# A nanobody against a Leeuwenhoekiella receiver domain

How can one binder cover exposed hydrophobic side chains while also accommodating the amides and charges beside them? That is the problem posed by this site on the response regulator receiver domain of a Leeuwenhoekiella histidine kinase protein. Every structure and outcome here is a computed prediction, not a laboratory measurement.

Target sequence: MIATKEAHILTVDDNPVNLFLINTIVKKILPDAQIYQAKSGTEALEIYNTNTLHLIFMDIKLPDLNGYEVIQLIRKAEQEERTPIIVVSANNSSDPQQAHLIDGYLEKPIKYDALESILAEKL

Starting nanobody: EVQLQASGGGFVQPGGSLRLSCAASGATSDNGIMGWFRQAPGKEREFVSAIILLFGDAHYYADSVKGRFTISRDNSKNTVYLQMNSLRAEDTATYYCAWRDIDNADDEFQYWGQGTQVTVSS

Here is the predicted structure of the unmutated complex.
């Protein structure tokens, strides 16, 4: 086994219980992952700009910015590699006009097997 | 289907300690999240701490209480505790416990206990 790199994962949600749930499941599946937490779009951008991230879970409903606006800014700032971005939403509120910016969806409530499948596919 | 009873509040001097208890009935499922919230007069309810019953009692704290408060569970009883140490005046609030099914489609806690008053004053 060659494990040369830990996953750096950003979770963005203004609800602290949702952040806690996602992070708990991610740590159980990937104990060595480094998890960053943001409670706003502005905080998410700050973390993205100061860290190398391998996966982002993005809640669309944020207190300061629409999550799709945050995703657009991340895509404009990208240099070489596309960071996988998974939209986390209730009621499956996808936006077809923004589909080219995202790499998948995670429907609320957050479930272990759905999250495990995404981690296996995107990391 | 879940009933929650919070207790253990009281008056304490700054720097003191209190232990809150939240007893659950009807909630025999390991598929839950137990949370503590608080509300001071004139302020919005805020998150304090949570424990996920399914994943080995994983727990989380708001930044304002991290290092001072400890959440725990009695495995032989449906009771969750909040040990509050190094209490400050700003911890004065009504404390509520709440329960949420992890599989519920809503992000909100469905069952709430009656509050227990914590007052930190010299």
């Amino acid at each position: 086994m060659i494990a040369t790199k830990e996953a750096h994962i950003l979770t963005v949600d203004d609800n602290p219980v949702n952040l806690f749930l996602i992070n708990t499941i991610v740590k159980k599946i990937l104990p060595d992952a480094q998890i960053y937490q943001a409670k706003s779009g502005t905080e998410a951008l700050e973390i993205y700009n100061t860290n190398t991230l391998h996966l982002i879970f993005m809640d669309i409903k944020l207190p300061d910015l629409n999550g799709y606006e945050v995703i657009q800014l991340i895509r404009k700032a990208e240099q070489e590699e596309r960071t996988p971005i998974i939209v986390v939403s209730a009621n499956n509120s996808s936006d077809p006009q923004q589909a080219h910016l995202i790499d998948g969806y995670l429907e609320k409530p957050i479930k272990y097997d759905a999250l495990e499948s995404i981690l296996a596919e995107k990391l | 289907e879940v009933q929650l009873q919070a207790s253990g509040g009281g008056f304490v001097q700054p720097g003191g300690s209190l232990r809150l208890s939240c007893a659950a009935s009807g909630a025999t499922s390991d598929n839950g999240i137990m949370g503590w919230f608080r509300q001071a007069p004139g302020k919005e309810r805020e998150f304090v701490s949570a424990i996920i019953l399914l994943f080995g009692d994983a727990h989380y704290y708001a930044d304002s209480v991290k290092g001072r408060f400890t959440i725990s569970r009695d495995n032989s009883k449906n009771t969750v505790y909040l040990q509050m140490n190094s209490l400050r005046a700003e911890d004065t609030a009504t404390y509520y416990c709440a329960w949420r099914d992890i599989d519920n489609a809503d992000d909100e806690f469905q069952y709430w206990g009656q509050g227990t008053q914590v007052t930190v004053s010299s």

Numbering is sequential along each chain, not by an antibody scheme. The target offers a helical face bearing P16, V17, F20, L21, T24 and I25, bordered by N15, N18, K28 and a loop carrying K108, P109 and K111. The nanobody meets it with framework residues and three binding loops, CDR1 to CDR3. Substitutions are always in the nanobody, and each round is compared with the parent, the best design up to that point.

## CDR3 and the tip of CDR2

Round 1. Should we worry that A105S+D107G might harm binding?

Result: Yes, binding is predicted to worsen. In the parent, CDR3 residue A105 grazes the target's K108 and P109, while D107 hydrogen-bonds to N18 and forms a salt bridge with K108. Serine adds a hydroxyl, and glycine removes the carboxylate and frees the backbone. The variant cannot be placed reliably on the target, and neither substitution can be blamed individually. The parent stays.

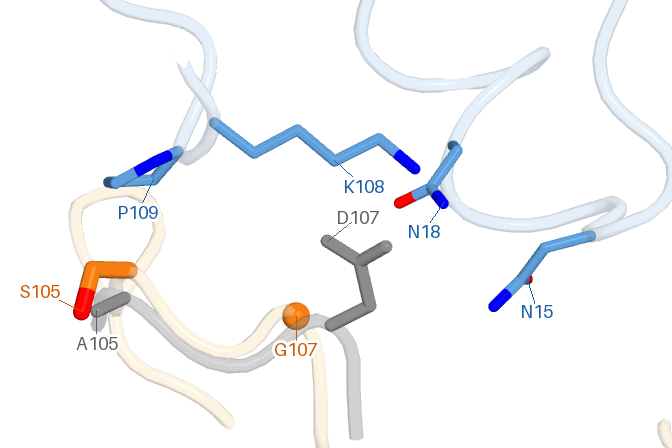
A105S+D107G near the target's N15, N18, K108 and P109, with old side chains gray, new ones orange and target residues blue. The close-ups each come from a single predicted structure, whose polar contacts are dashed; only those that persist from model to model count as bonds in the text.

Round 2. Should F109R be considered a gain-of-binding variant?

Result: No, it is predicted to lose binding. F109, in CDR3, rests against the target's V17, and with arginine there no dependable complex emerges. Valine offers a charged group nothing to pair with, so the cost may lie in bringing charge to a hydrophobic patch. The substitution is dropped.

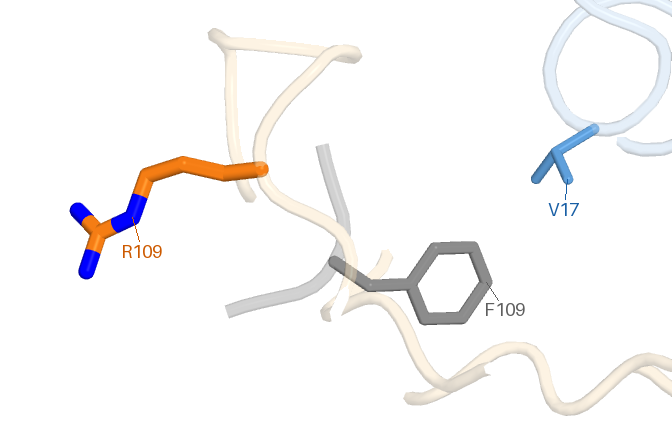
F109R beside the target's V17.

Round 3. Is F55Y+F109I positive, negative or null for affinity?

Result: Strongly positive, the prediction says. In CDR2, F55 lies against the target's T24, I25, K28 and Y112. Tyrosine keeps these contacts except for Y112, and its ring and hydroxyl plausibly suit a spot where hydrophobic and polar surfaces meet. I109 makes no consistent target contact, so the old phenylalanine's hold on V17 appears dispensable. Elsewhere, the nanobody's R100 now reaches V17, and its framework Y60 gains a hydrogen bond to the target's Q37. The credit belongs to the pair, and this variant becomes the parent.

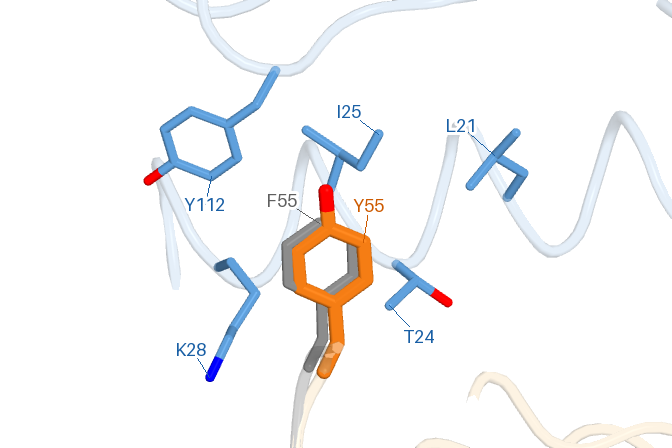
F55Y among the target's L21, T24, I25, K28 and Y112.

## CDR3 from the helix to the lysine loop

Round 4. True or false: the R100P variant and the parent bind about equally?

Result: False; the variant is predicted to bind far worse. R100 does two jobs, lying against the target's V17 and hydrogen-bonding to N18. Proline has neither the reach nor a hydrogen-bond donor, and it restricts the backbone. Any of these could explain why the model finds no convincing fit. R100 stays.

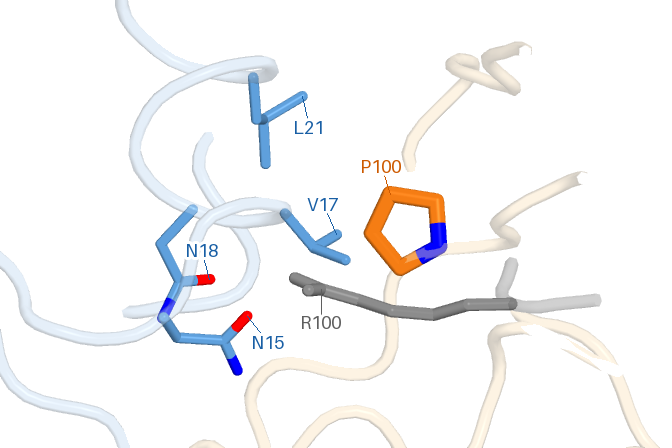
R100P near the target's N15, V17, N18 and L21.

Round 5. Is there reason to fear for binding with I102L?

Result: Yes, the modelled binding is weaker. Both isomers contact the target's L21, but the distant hydrogen bond from the nanobody's Y60 to the target's Q37 disappears. The local contacts do not explain the loss. One possibility is that isoleucine's branch at the beta carbon, next to the backbone, helps shape CDR3. The parent is kept.

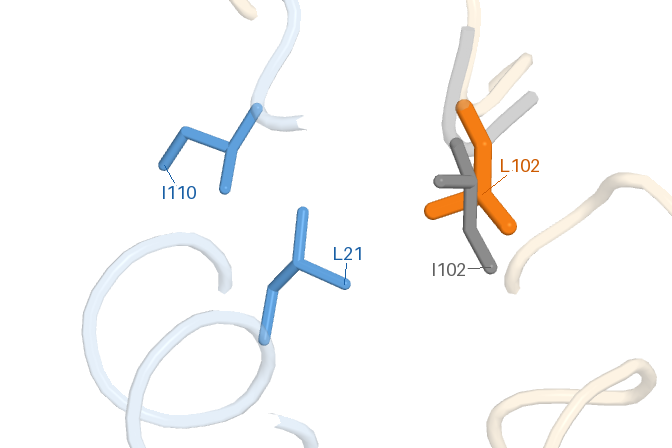
I102L beside the target's L21 and I110.

Round 6. Does D107T count as a gain in binding?

Result: No, a loss is predicted. In this parent, D107 makes a backbone hydrogen bond to the target's N15, a hydrogen bond to N18 and a salt bridge with K108, although it also sits near the like charges of D13 and D59. Threonine removes that repulsion and still touches N18 and K108, but it loses all those polar bonds, including the one made through the backbone. Their loss apparently outweighs the relief, though this round cannot say which matters most. D107 stays.

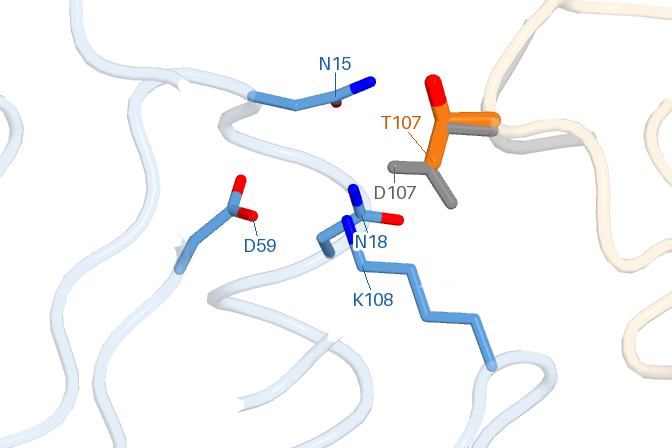
D107T among the target's N15, N18, D59 and K108.

Round 7. How should R100W be rated for affinity: positive, negative or null?

Result: Most likely negative, with a large predicted loss. Tryptophan offers hydrophobic surface and a hydrogen-bond donor, yet the variant has no well-defined position on the target. Together with proline, this suggests that meeting both V17 and N18 takes a long, flexible side chain with a polar tip. Arginine is retained.

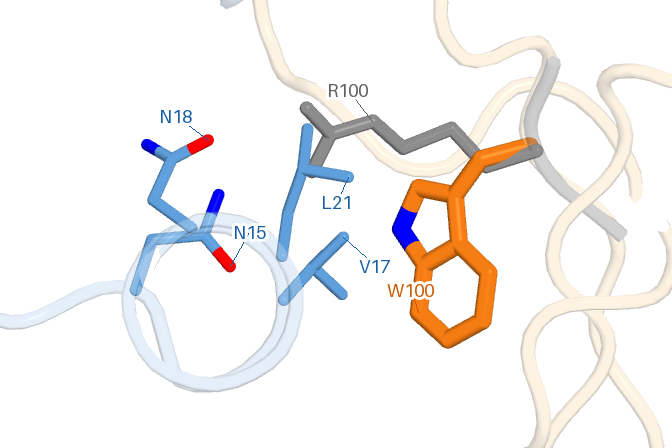
R100W near the target's N15, V17, N18 and L21.

Round 8. The claim is that A105L leaves binding about where it is. True or false?

Result: False; the computed binding is far worse. Alanine only brushes the target's K108 and P109, whereas leucine sits firmly against P109. Across the interface, however, the nanobody's A58 loses the target's T24, and its Y60 loses P16. The extra bulk may shift the whole nanobody, buying a local contact at the expense of the helical face. A105L is set aside.

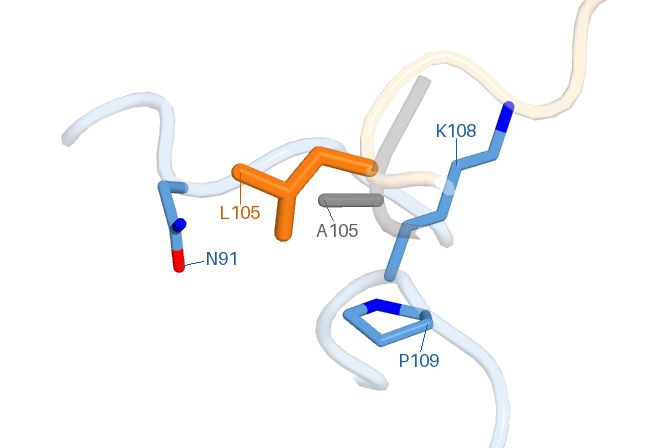
A105L near the target's N91, K108 and P109.

## CDR2 on the helical face, and the CDR3 rim

Round 9. Need we worry that Y55H will damage binding?

Result: Yes, a severe drop is predicted. Y55 spreads over the target's T24, I25 and K28, while the histidine variant cannot be positioned with any certainty. Phenylalanine and tyrosine both occupy this spot in modelled complexes, so histidine's ring is probably too small or too polar to cover I25 and the hydrocarbon part of K28. Tyrosine remains.

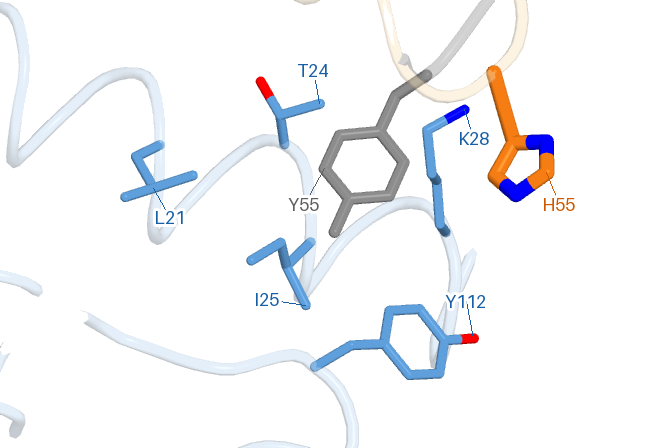
Y55H among the target's L21, T24, I25, K28 and Y112.

Round 10. Is A50G a gain-of-binding variant?

Result: Yes, it is predicted to gain binding. A50, in CDR2, presses on the target's F20, and glycine makes only glancing contact. In exchange, the nanobody's I33 in CDR1 and F47 in the framework both close onto F20, although its Y60 gives up the contact with P16 and the hydrogen bond to Q37. Removing a methyl group seems to let the target's ring settle among larger hydrophobic partners. This variant is the new parent.

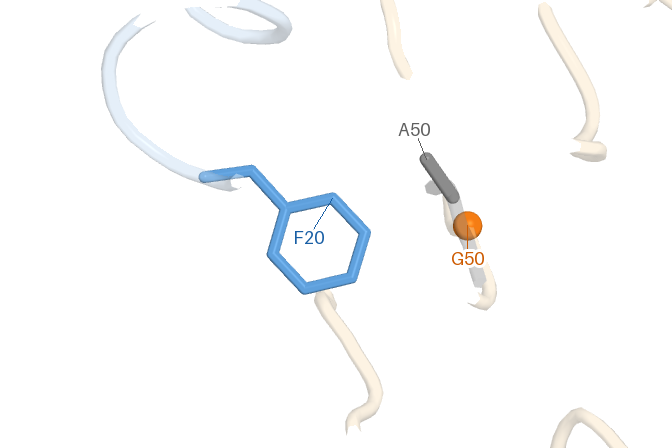
A50G beside the target's F20.

Round 11. Would you rate N104M+A105L positive, negative or null for affinity?

Result: Sharply negative, by prediction. CDR3 position 104 only skims the target's P109, as asparagine or as methionine. A105 already rests on P109 in this parent, and leucine adds no new partner. These contacts do not account for the drop. Round 8 makes leucine the likelier cause, though methionine is untested alone. Neither is carried forward.

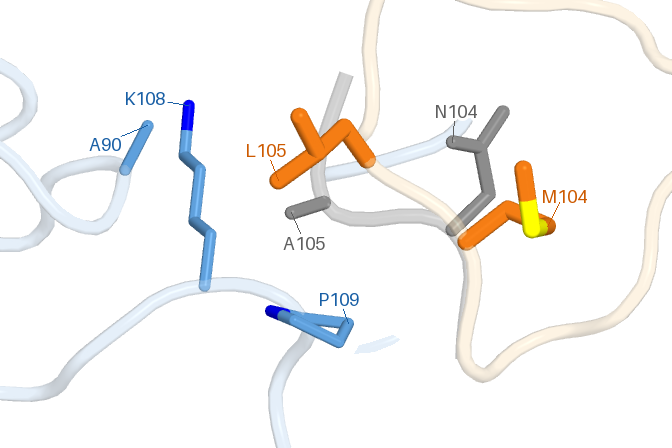
N104M+A105L near the target's A90, K108 and P109.

Round 12. True or false: G50M+D103Q binds about as well as the parent?

Result: False; it is expected to bind much worse. Methionine puts bulk where glycine leaves room for the target's F20. In CDR3, glutamine removes the charge that lets D103 form a salt bridge with the target's K111. No trustworthy arrangement of the complex results. Crowding at F20 would agree with round 10, but the lost charge may also contribute. The parent stands.

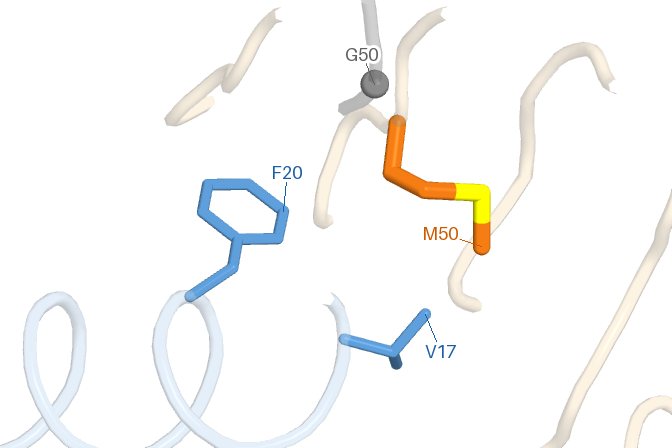
G50M near the target's V17 and F20.

## The loops around V17, L21 and K108

Round 13. Should I102T+N104K raise concern about binding?

Result: No, the predicted binding is about unchanged. Threonine keeps isoleucine's contact with the target's L21, and lysine, like asparagine, just grazes P109. Elsewhere, the nanobody's I33 loses contact with V17. Threonine is beta-branched and leucine is not, so rounds 5 and 13 suggest that shape matters more than hydrophobicity at 102, unless K104 is masking a cost. With no gain, the parent is kept.

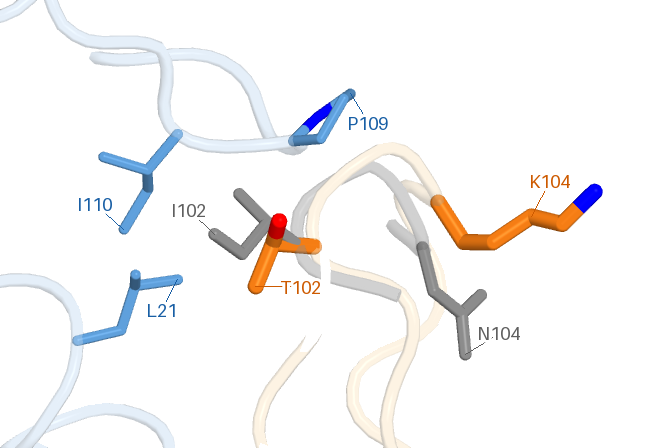
I102T+N104K near the target's L21, P109 and I110.

Round 14. Should I33S be classed as a gain in binding?

Result: No, the prediction is a large loss. I33, in CDR1, bridges the target's V17 and F20. Serine is too short and polar to be a good partner for either, which probably explains why the variant finds no settled placement. Isoleucine stays.

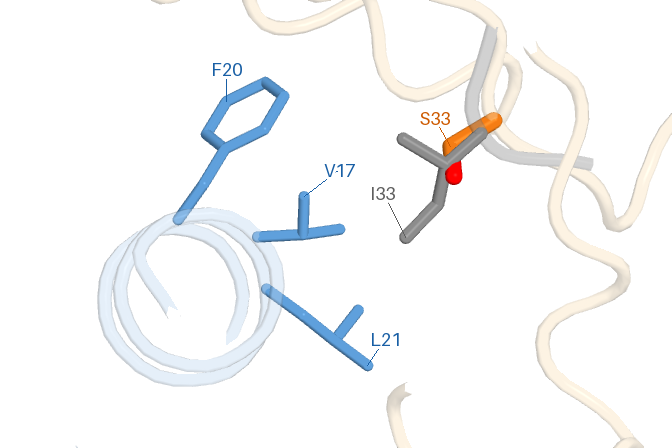
I33S near the target's V17, F20 and L21, with the variant laid onto the parent's pose.

Round 15. For affinity, is I51V+D107G positive, negative or null?

Result: Null, as far as the prediction can tell. CDR2 position 51 has only marginal contact with the target's F20 before and after. G107 gives up aspartate's contacts with N18 and K108, escapes the repulsion from D13 and D59, and keeps the backbone hydrogen bond to N15. Threonine lost that bond in round 6, so backbone geometry may matter more here than the salt bridge. D107G also appears in round 1, but with a different companion and parent, so its effect alone remains unknown. The parent is unchanged.

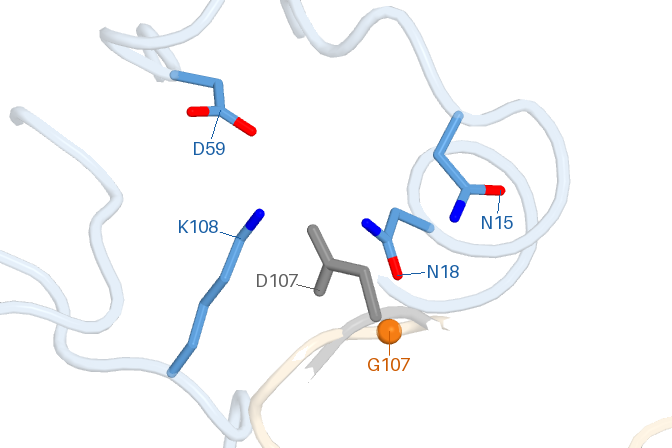
D107G among the target's N15, N18, D59 and K108.

Round 16. Is it true that Y55E+D107Y and the parent bind about equally?

Result: No; the variant is predicted to bind far worse. Glutamate could in principle pair with the target's K28, but it removes the ring covering T24 and I25. Tyrosine at 107 brings bulk into the polar niche by N15, N18 and K108. The model gives no reliable complex, and either substitution could be responsible. Both are dropped.

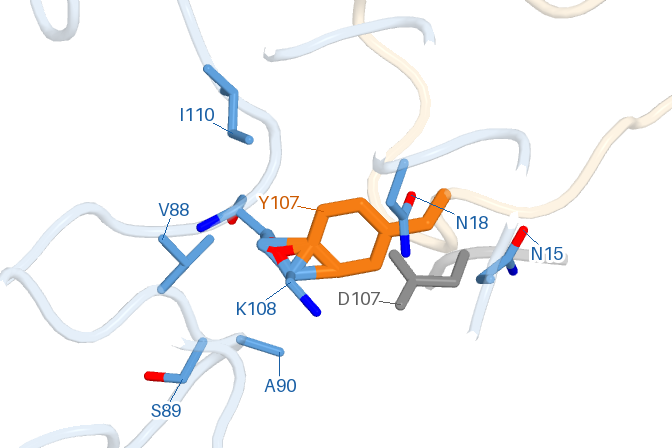
D107Y near the target's N15, N18, A90 and K108.

## What the site asks of a binder

The best design carries A50G+F55Y+F109I. It is predicted to bind far better than the starting nanobody, with a confidently modelled interface.

Final nanobody: EVQLQASGGGFVQPGGSLRLSCAASGATSDNGIMGWFRQAPGKEREFVSGIILLYGDAHYYADSVKGRFTISRDNSKNTVYLQMNSLRAEDTATYYCAWRDIDNADDEIQYWGQGTQVTVSS

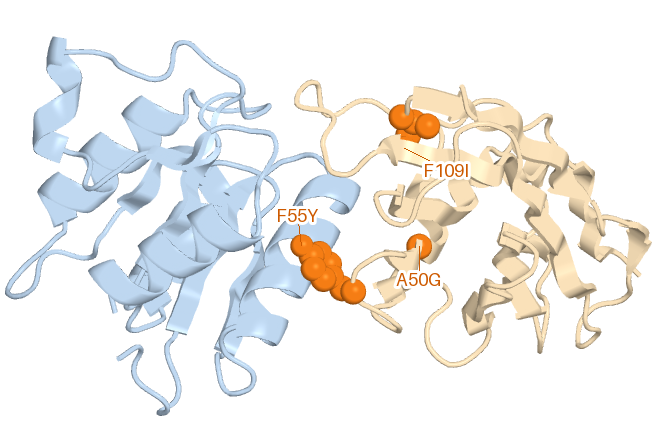
The whole final complex, with the target pale blue, the nanobody pale orange and side chains that differ from the start as orange spheres.

The predictions favor hydrophobic cover for the target's helical face. The nanobody's I33, F37 and F47 gather around V17, while its I33, F47, I52 and Y60 surround F20, helped by the room glycine leaves at 50. A large aromatic ring at 55 suits the target's T24, I25 and K28, and a beta-branched residue at 102 appears to suit L21.

Along the polar border, they favor arginine at 100 for the target's V17 and N18, alanine at 105 beside P109, and a backbone at 107 that can bond to N15. The nanobody's D107 and D103 pair with the target's K108 and K111, though neither salt bridge is shown to be essential.

They disfavor serine at 33, histidine at 55, proline or tryptophan at 100, leucine at 102 or 105, threonine at 107 and arginine at 109. Bulk at 50 or 107 and charge at 55 are also suspect, but appear only in paired substitutions. Above all, the predictions favor side chains that let the whole interface fit together over those that merely add a local contact.